Minibinder variants against Cmr5

The target was the CRISPR type III-B/RAMP module-associated protein Cmr5 from Campylobacterales.

Target sequence: MSKARIEKYIPEAIKVLNASFSDGIIPKAYNGYISSFGASIVQSGLKPTLALFENKNAQTKEDKSYLSKLILKILPNTQGESLLYYVLENQAKEELLKEEIIDIAIALKLSIRTFKLKD

Starting binder sequence: SKERIKFIIYIYKLMIEVVLEFLAYFKKKVAKGENVPYYERLIAKGEKALSKLLKQLKYLQDLYNQ

The two are predicted to dock like this:
């Protein structure tokens, strides 16, 4: 985890959040989802976390898979629809991606503070 | 341990489900003529990933049953 790398991601995280929640209001559940996502990567690994978050068996208040889409949009030089898809294609650099994705999740956690949260 | 192998099998099944869901979505986009070169590239990548996941799942299932 690098403070400088996290701070580098904050402007892009804010840009992506603005584009994704154009009224500037973010469902409060995403604050908790970001924390759970980061903790799960540390405890269980990147691929198990992405499999759990991107599985469409959604019995949650908000769509957890949307968080992984936001992270994919923040990752530099990426295209695609699924962060899990991207990781599966790039398994040779999975450990580097894991560190980068954790830093992006932290940047998202810090950036979400600049937005109004709803219930 | 067999419990750890069982958990990994479960995770591979979930990954396969996600890949299959996205493949179905991308094929629907191609059928509508939407951004065909883009979605065809994603389909090819997904089918390659799916093949690897199924091979690894088979290996894990065989290992679990030893």
């Amino acid at each position: 985890m690098s403070k400088a790398r996290i701070e580098k991601y904050i402007p892009e995280a804010i840009k992506v959040l603005n584009a994704s929640f154009s009224d500037g209001i973010i469902p409060k559940a995403y604050n908790g989802y970001i924390s759970s996502f980061g903790a799960s990567i540390v405890q269980s690994g990147l691929k198990p976390t992405l499999a759990l978050f991107e599985n469409k068996n959604a019995q949650t208040k908000e769509d957890k898979s949307y968080l992984s889409k936001l992270i994919l949009k923040i990752l530099p030089n990426t295209q695609g629809e699924s962060l899990l898809y991207y990781v599966l294609e790039n398994q040779a650099k999975e450990e580097l991606l894991k560190e980068e994705i954790i830093d992006i999740a932290i940047a998202l956690k810090l950036s979400i503070r600049t937005f109004k949260l709803k219930d | 341990s067999k419990e750890r192998i069982k958990f990994i099998i479960y995770i591979y099944k979930l990954m396969i489900e996600v890949v299959l869901e996205f493949l179905a979505y991308f094929k629907k986009k191609v059928a509508k003529g939407e951004n065909v070169p883009y979605y065809e590239r994603l389909i090819a990548k997904g089918e390659k990933a799916l093949s690897k996941l199924l091979k690894q799942l088979k290996y894990l299932q065989d290992l679990y049953n030893q």

All structures and outcomes described here were predicted computationally, and none was tested by experiment.

The double edit Y10M/F26S ranked lower than the starting binder, which remained the running best. In the binder's first helix, Y10 had only grazed target L52, while F26 had rested against target E81 and Y85. The variant could not be placed reliably on the target. Losing the ring at position 26 was a plausible cause, but the two edits were not separated.

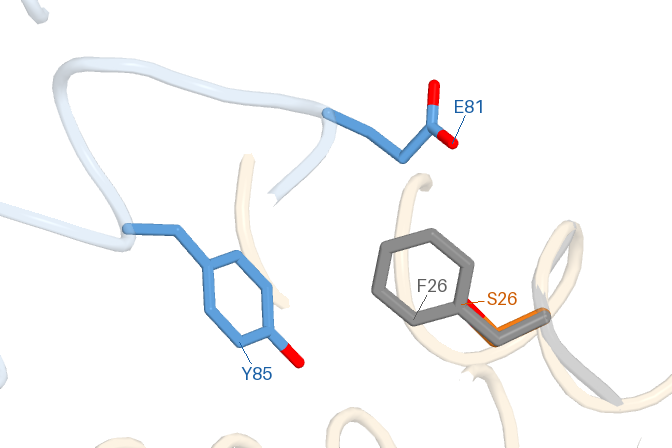
F26S overlaid on the earlier pose, with the old side chain in gray, the new one in orange, and target E81 and Y85 in blue. Only one of the repeated predictions is pictured each time, with dashes for its possible hydrogen bonds; some don't hold up in repeat predictions, and the text doesn't count them.

M15L/L42A came out far behind in the prediction. Binder M15 had lain against target K47 and L84, and L42, in the binder's second helix, had made a backbone hydrogen bond to target Y85. Leucine might have lacked methionine's reach, or alanine might have left a gap, but the new pose was too uncertain to tell.

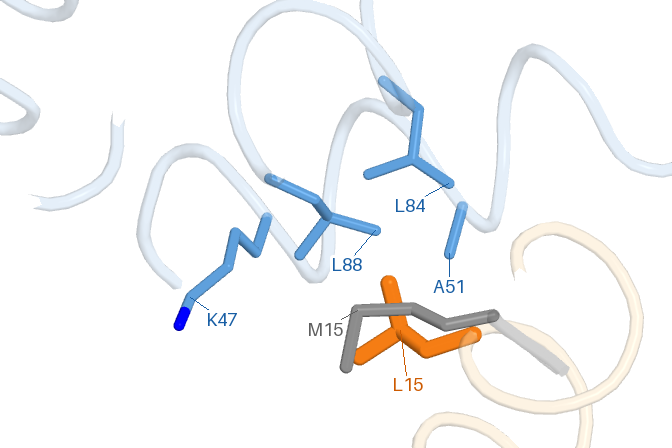
M15L beside target K47, A51, L84 and L88.

I11L was predicted to impair binding. The isoleucine in the first helix had contacted target P48, and the leucine variant had no dependable pose. Since the two side chains are equal in size and similarly hydrophobic, the position of the branch probably mattered.

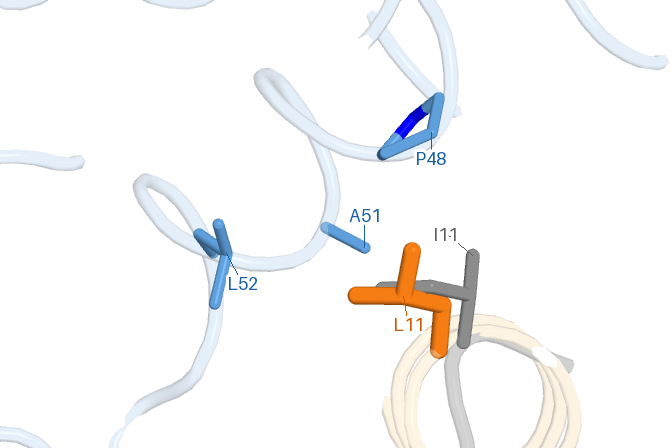
I11L with target P48, A51 and L52.

With L42Y, predicted binding was essentially unchanged, and the edit was not kept. Tyrosine preserved the backbone hydrogen bond to target Y85 and added packing against target G80 and Y85, while binder L14 picked up target A51. There was apparently room for a ring, but the extra contacts brought no clear benefit.

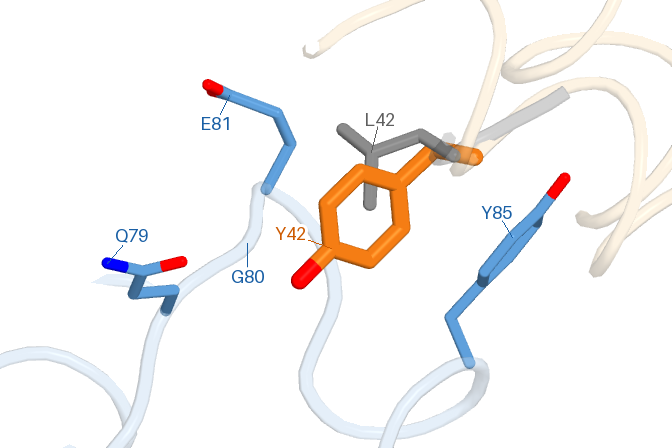
L42Y near target Q79, G80, E81 and Y85.

E17T/G46F ranked lower than the running best. Binder E17 had hydrogen-bonded to target N55, and the backbone of binder G46 to target Y85. No trustworthy pose emerged. Threonine could have been too short for the first bond, or phenylalanine too bulky for the close approach needed by the second.

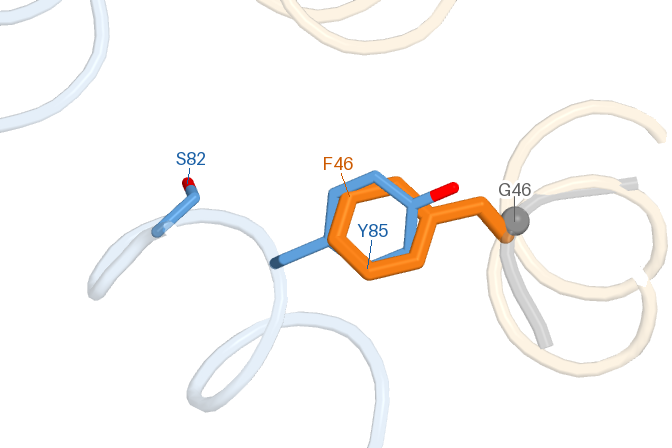
G46F overlaid on the earlier pose, with target S82 and Y85.

L14F reduced predicted binding. Leucine had sat against target L52 and N55, and the variant's placement was uncertain. A broad, rigid ring may have fitted this spot less well than a compact aliphatic side chain.

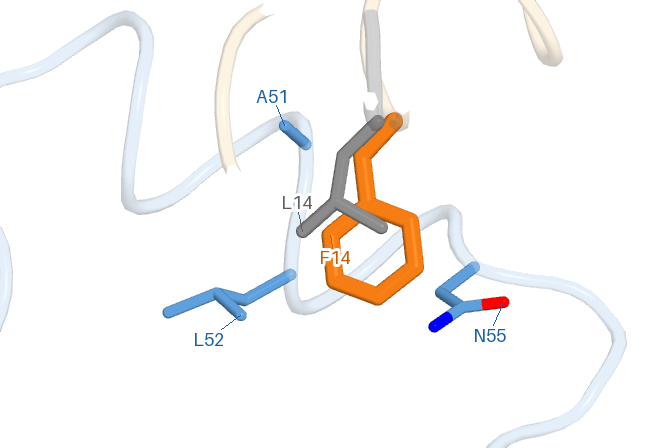
L14F beside target A51, L52 and N55.

L14Y ranked far lower than the running best. Again no reliable pose showed what became of the contacts with target L52 and N55. Tyrosine presumably shared phenylalanine's problem of shape and added a hydroxyl that is costly to bury without a partner.

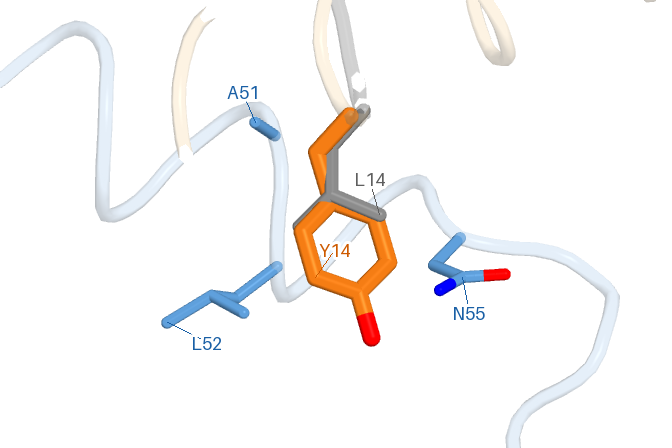
L14Y beside target A51, L52 and N55.

M15Y was predicted to impair binding severely. The flexible methionine had fitted against target L84 and K47, whose long side chain offers a hydrocarbon surface. A stiff aromatic ring probably could not follow the same contour, although its contacts could not be established.

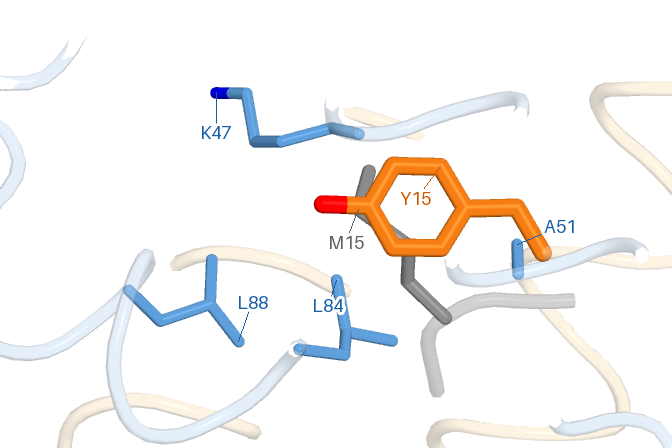
M15Y with target K47, A51, L84 and L88.

M15K also came out far behind in the prediction, with no well-defined pose. Lysine is long and flexible like methionine, but it would have brought a positive charge next to target K47 and the hydrophobic target L84. This suggested that the position needed nonpolar character as well as reach.

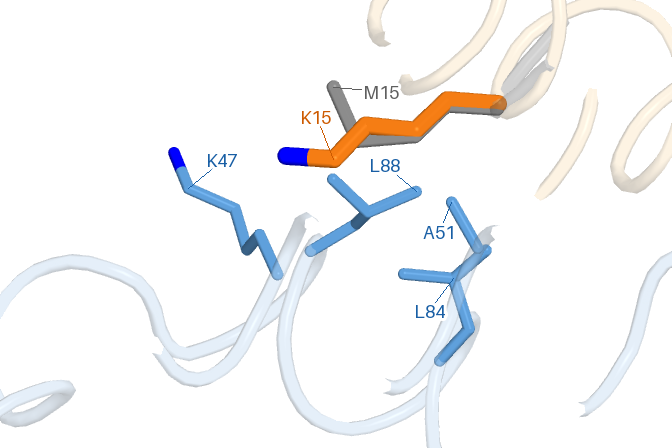
M15K overlaid on the earlier pose, with target K47, A51, L84 and L88.

Predicted binding was reduced by G46W. Glycine had let the backbone of the second helix come within hydrogen-bonding distance of target Y85. The variant's pose was unresolved, but a large indole would probably have obstructed that approach, as phenylalanine might have done earlier.

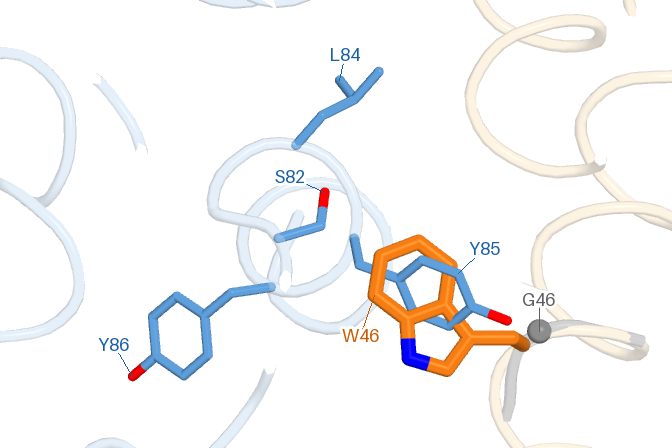
G46W overlaid on the earlier pose, with target S82, L84, Y85 and Y86.

F22H/A49I ranked higher and became the running best. In the first helix, histidine kept phenylalanine's contacts with target S82 and Y85 but gave up target E81. In the second, A49 had made no consistent contact, whereas isoleucine reached target Y85 and L88. Either the new hydrophobic packing or the more polar residue at position 22 could have helped, and neither edit could be credited alone.

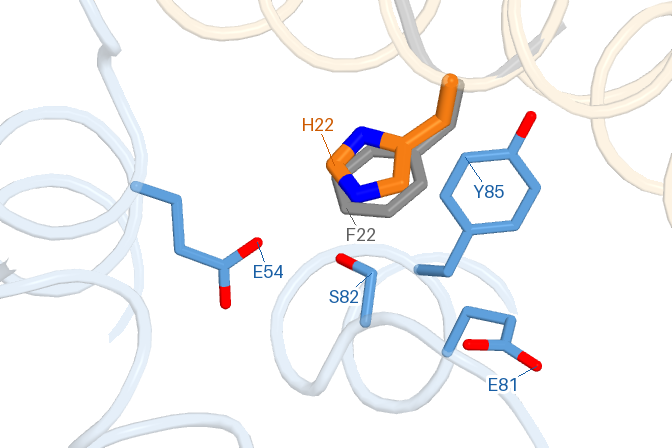
F22H near target E54, E81, S82 and Y85.

K58E ranked about level with the running best and was not carried forward. Neither residue at this second-helix position engaged the target consistently, which probably explained why reversing the charge mattered so little. Elsewhere, binder L14 gained a contact with target N55.

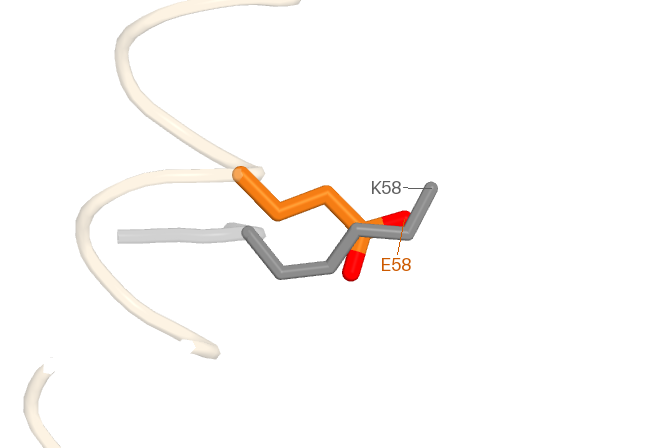
K58E, with no target residue close enough to be drawn.

I49V came out behind in the prediction. Isoleucine had touched target Y85 and L88, while valine touched target L88 and E89. Valine has the same branching but one carbon fewer, so the result suggested that isoleucine's extra hydrophobic bulk was useful here.

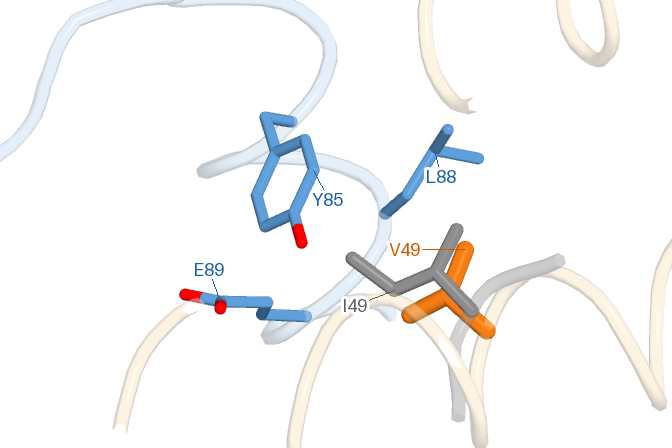
I49V with target Y85, L88 and E89.

H22Q greatly improved predicted binding, and this variant became the running best. Glutamine lay against target S82 and Y85, as histidine had. Elsewhere, binder I11 gained target L52, binder L14 gained target N55, and binder Y38 formed a hydrogen bond to target Q79. The hydrogen bond from binder E17 to target N55 disappeared, as did the contacts of binder V18 with target E54 and binder F26 with target E81. A flexible polar side chain may have let the helices settle differently, but the contacts did not explain the size of the gain.

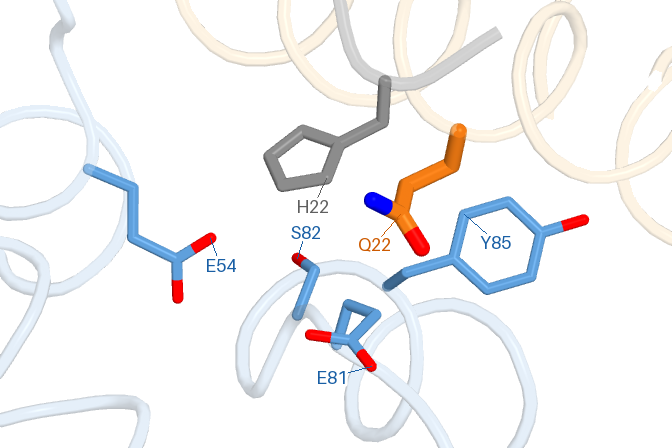
H22Q near target E54, E81, S82 and Y85.

L42K came out ahead in the prediction and was adopted into the running best. Lysine retained the backbone hydrogen bond to target Y85, lay along target Y85 and E89, and formed a salt bridge with that glutamate, while binder K45 lost its own salt bridge to it. Since tyrosine's added packing had made little difference in the starting binder, a well-placed positive charge was the likelier source of the benefit.

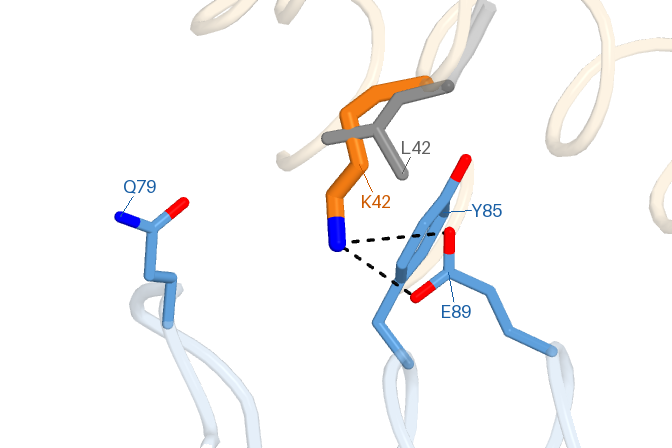
L42K beside target Q79, Y85 and E89.

L53Y ranked lower. In the running best, this second-helix leucine only brushed target L88. Tyrosine made fuller contact with that residue and hydrogen-bonded to target Q91, so the contacts gave no evident reason for the drop.

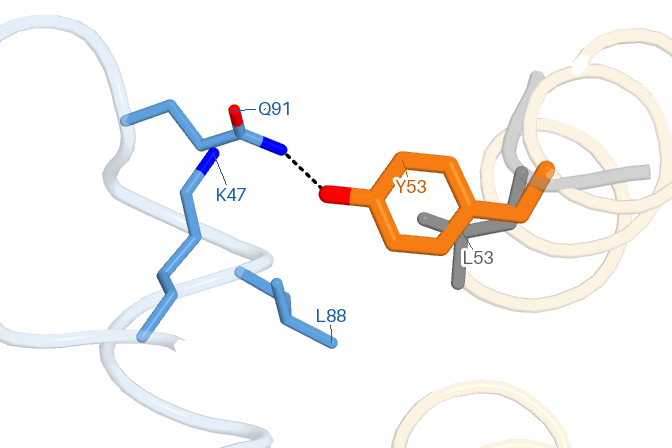
L53Y with target K47, L88 and Q91.

Y10I left predicted binding about the same and was set aside. Tyrosine had made only glancing contact with target L52 and N55, and isoleucine made none that persisted. Position 10 therefore seemed to contribute little to the interface.

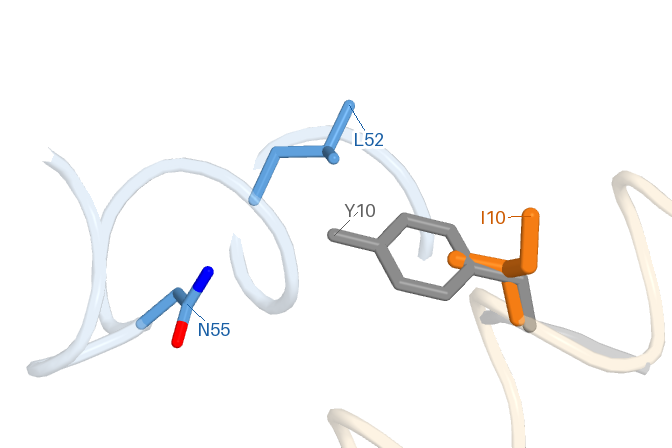
Y10I near target L52 and N55.

Predicted binding was sharply reduced by M15Y/V18Y. Binder Y15 kept methionine's contacts with target K47 and L84 and added target A51. Where V18 had touched only target L84, Y18 also met target S82 and Y85, with a hydrogen bond to the serine. However, binder L14, Q22 and Y25 lost their contacts with target L52, S82 and E81, respectively. The two rings may have displaced the rest of the first helix. M15Y had already ranked far lower alone, so the effect of V18Y remained unknown.

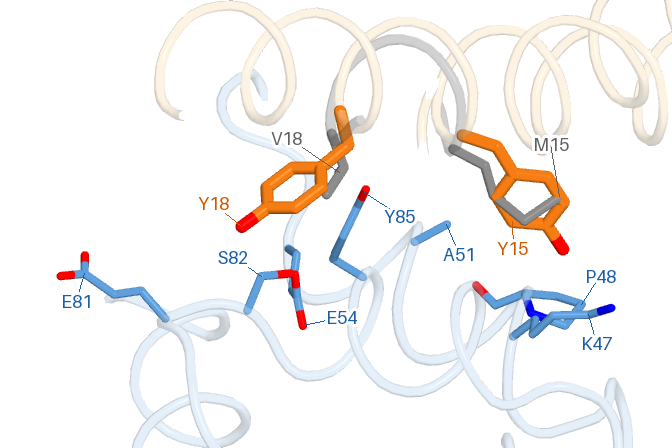
M15Y/V18Y with target K47, P48, A51, E54, E81, S82 and Y85.

L14I roughly tied with the running best and was not kept. Isoleucine held leucine's contacts with target A51 and N55 but lost target L52, while binder I11 gained target A51. Alongside the earlier aromatic variants, this suggested that position 14 accepted different branching more readily than a ring.

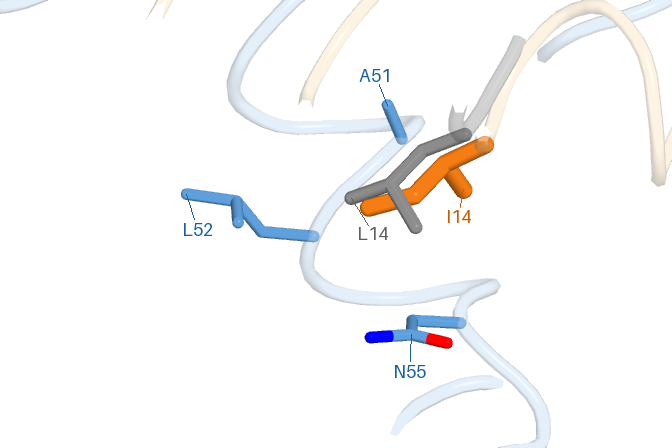
L14I beside target A51, L52 and N55.

The best design overall carried F22Q/L42K/A49I relative to the start. It ranked far higher than the starting binder, and its interface was predicted with confidence.

Final binder sequence: SKERIKFIIYIYKLMIEVVLEQLAYFKKKVAKGENVPYYERKIAKGEKILSKLLKQLKYLQDLYNQ

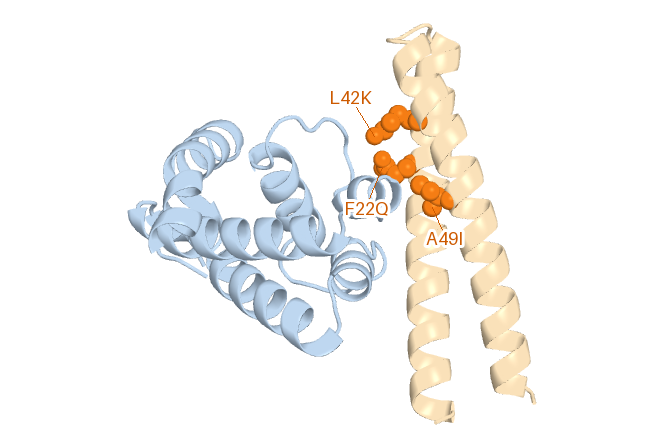
The whole final complex, with the target in pale blue, the binder in pale orange, and the side chains changed by F22Q/L42K/A49I as orange spheres.

On the binder's first helix, the predictions favored nonpolar, non-aromatic side chains against target K47, P48, A51, L52 and L84: isoleucine at 11, leucine or isoleucine at 14, and methionine at 15, with valine retained at 18. At position 22, facing target S82 and Y85, glutamine was strongly preferred to histidine. Binder V19 and F26 also contacted target Y85 in the final design, although neither was edited alone. On the second helix, the predictions favored lysine at 42 to pair with target E89, glycine at 46 next to target Y85, and isoleucine at 49 against target L88.

The predictions disfavored aromatic rings at binder positions 14, 15, 46 and 53, lysine at 15, leucine at 11 and the shorter valine at 49. Added contacts alone were a poor guide, as the higher-ranking designs appeared to owe more to side chains whose size, shape and charge suited their part of the target.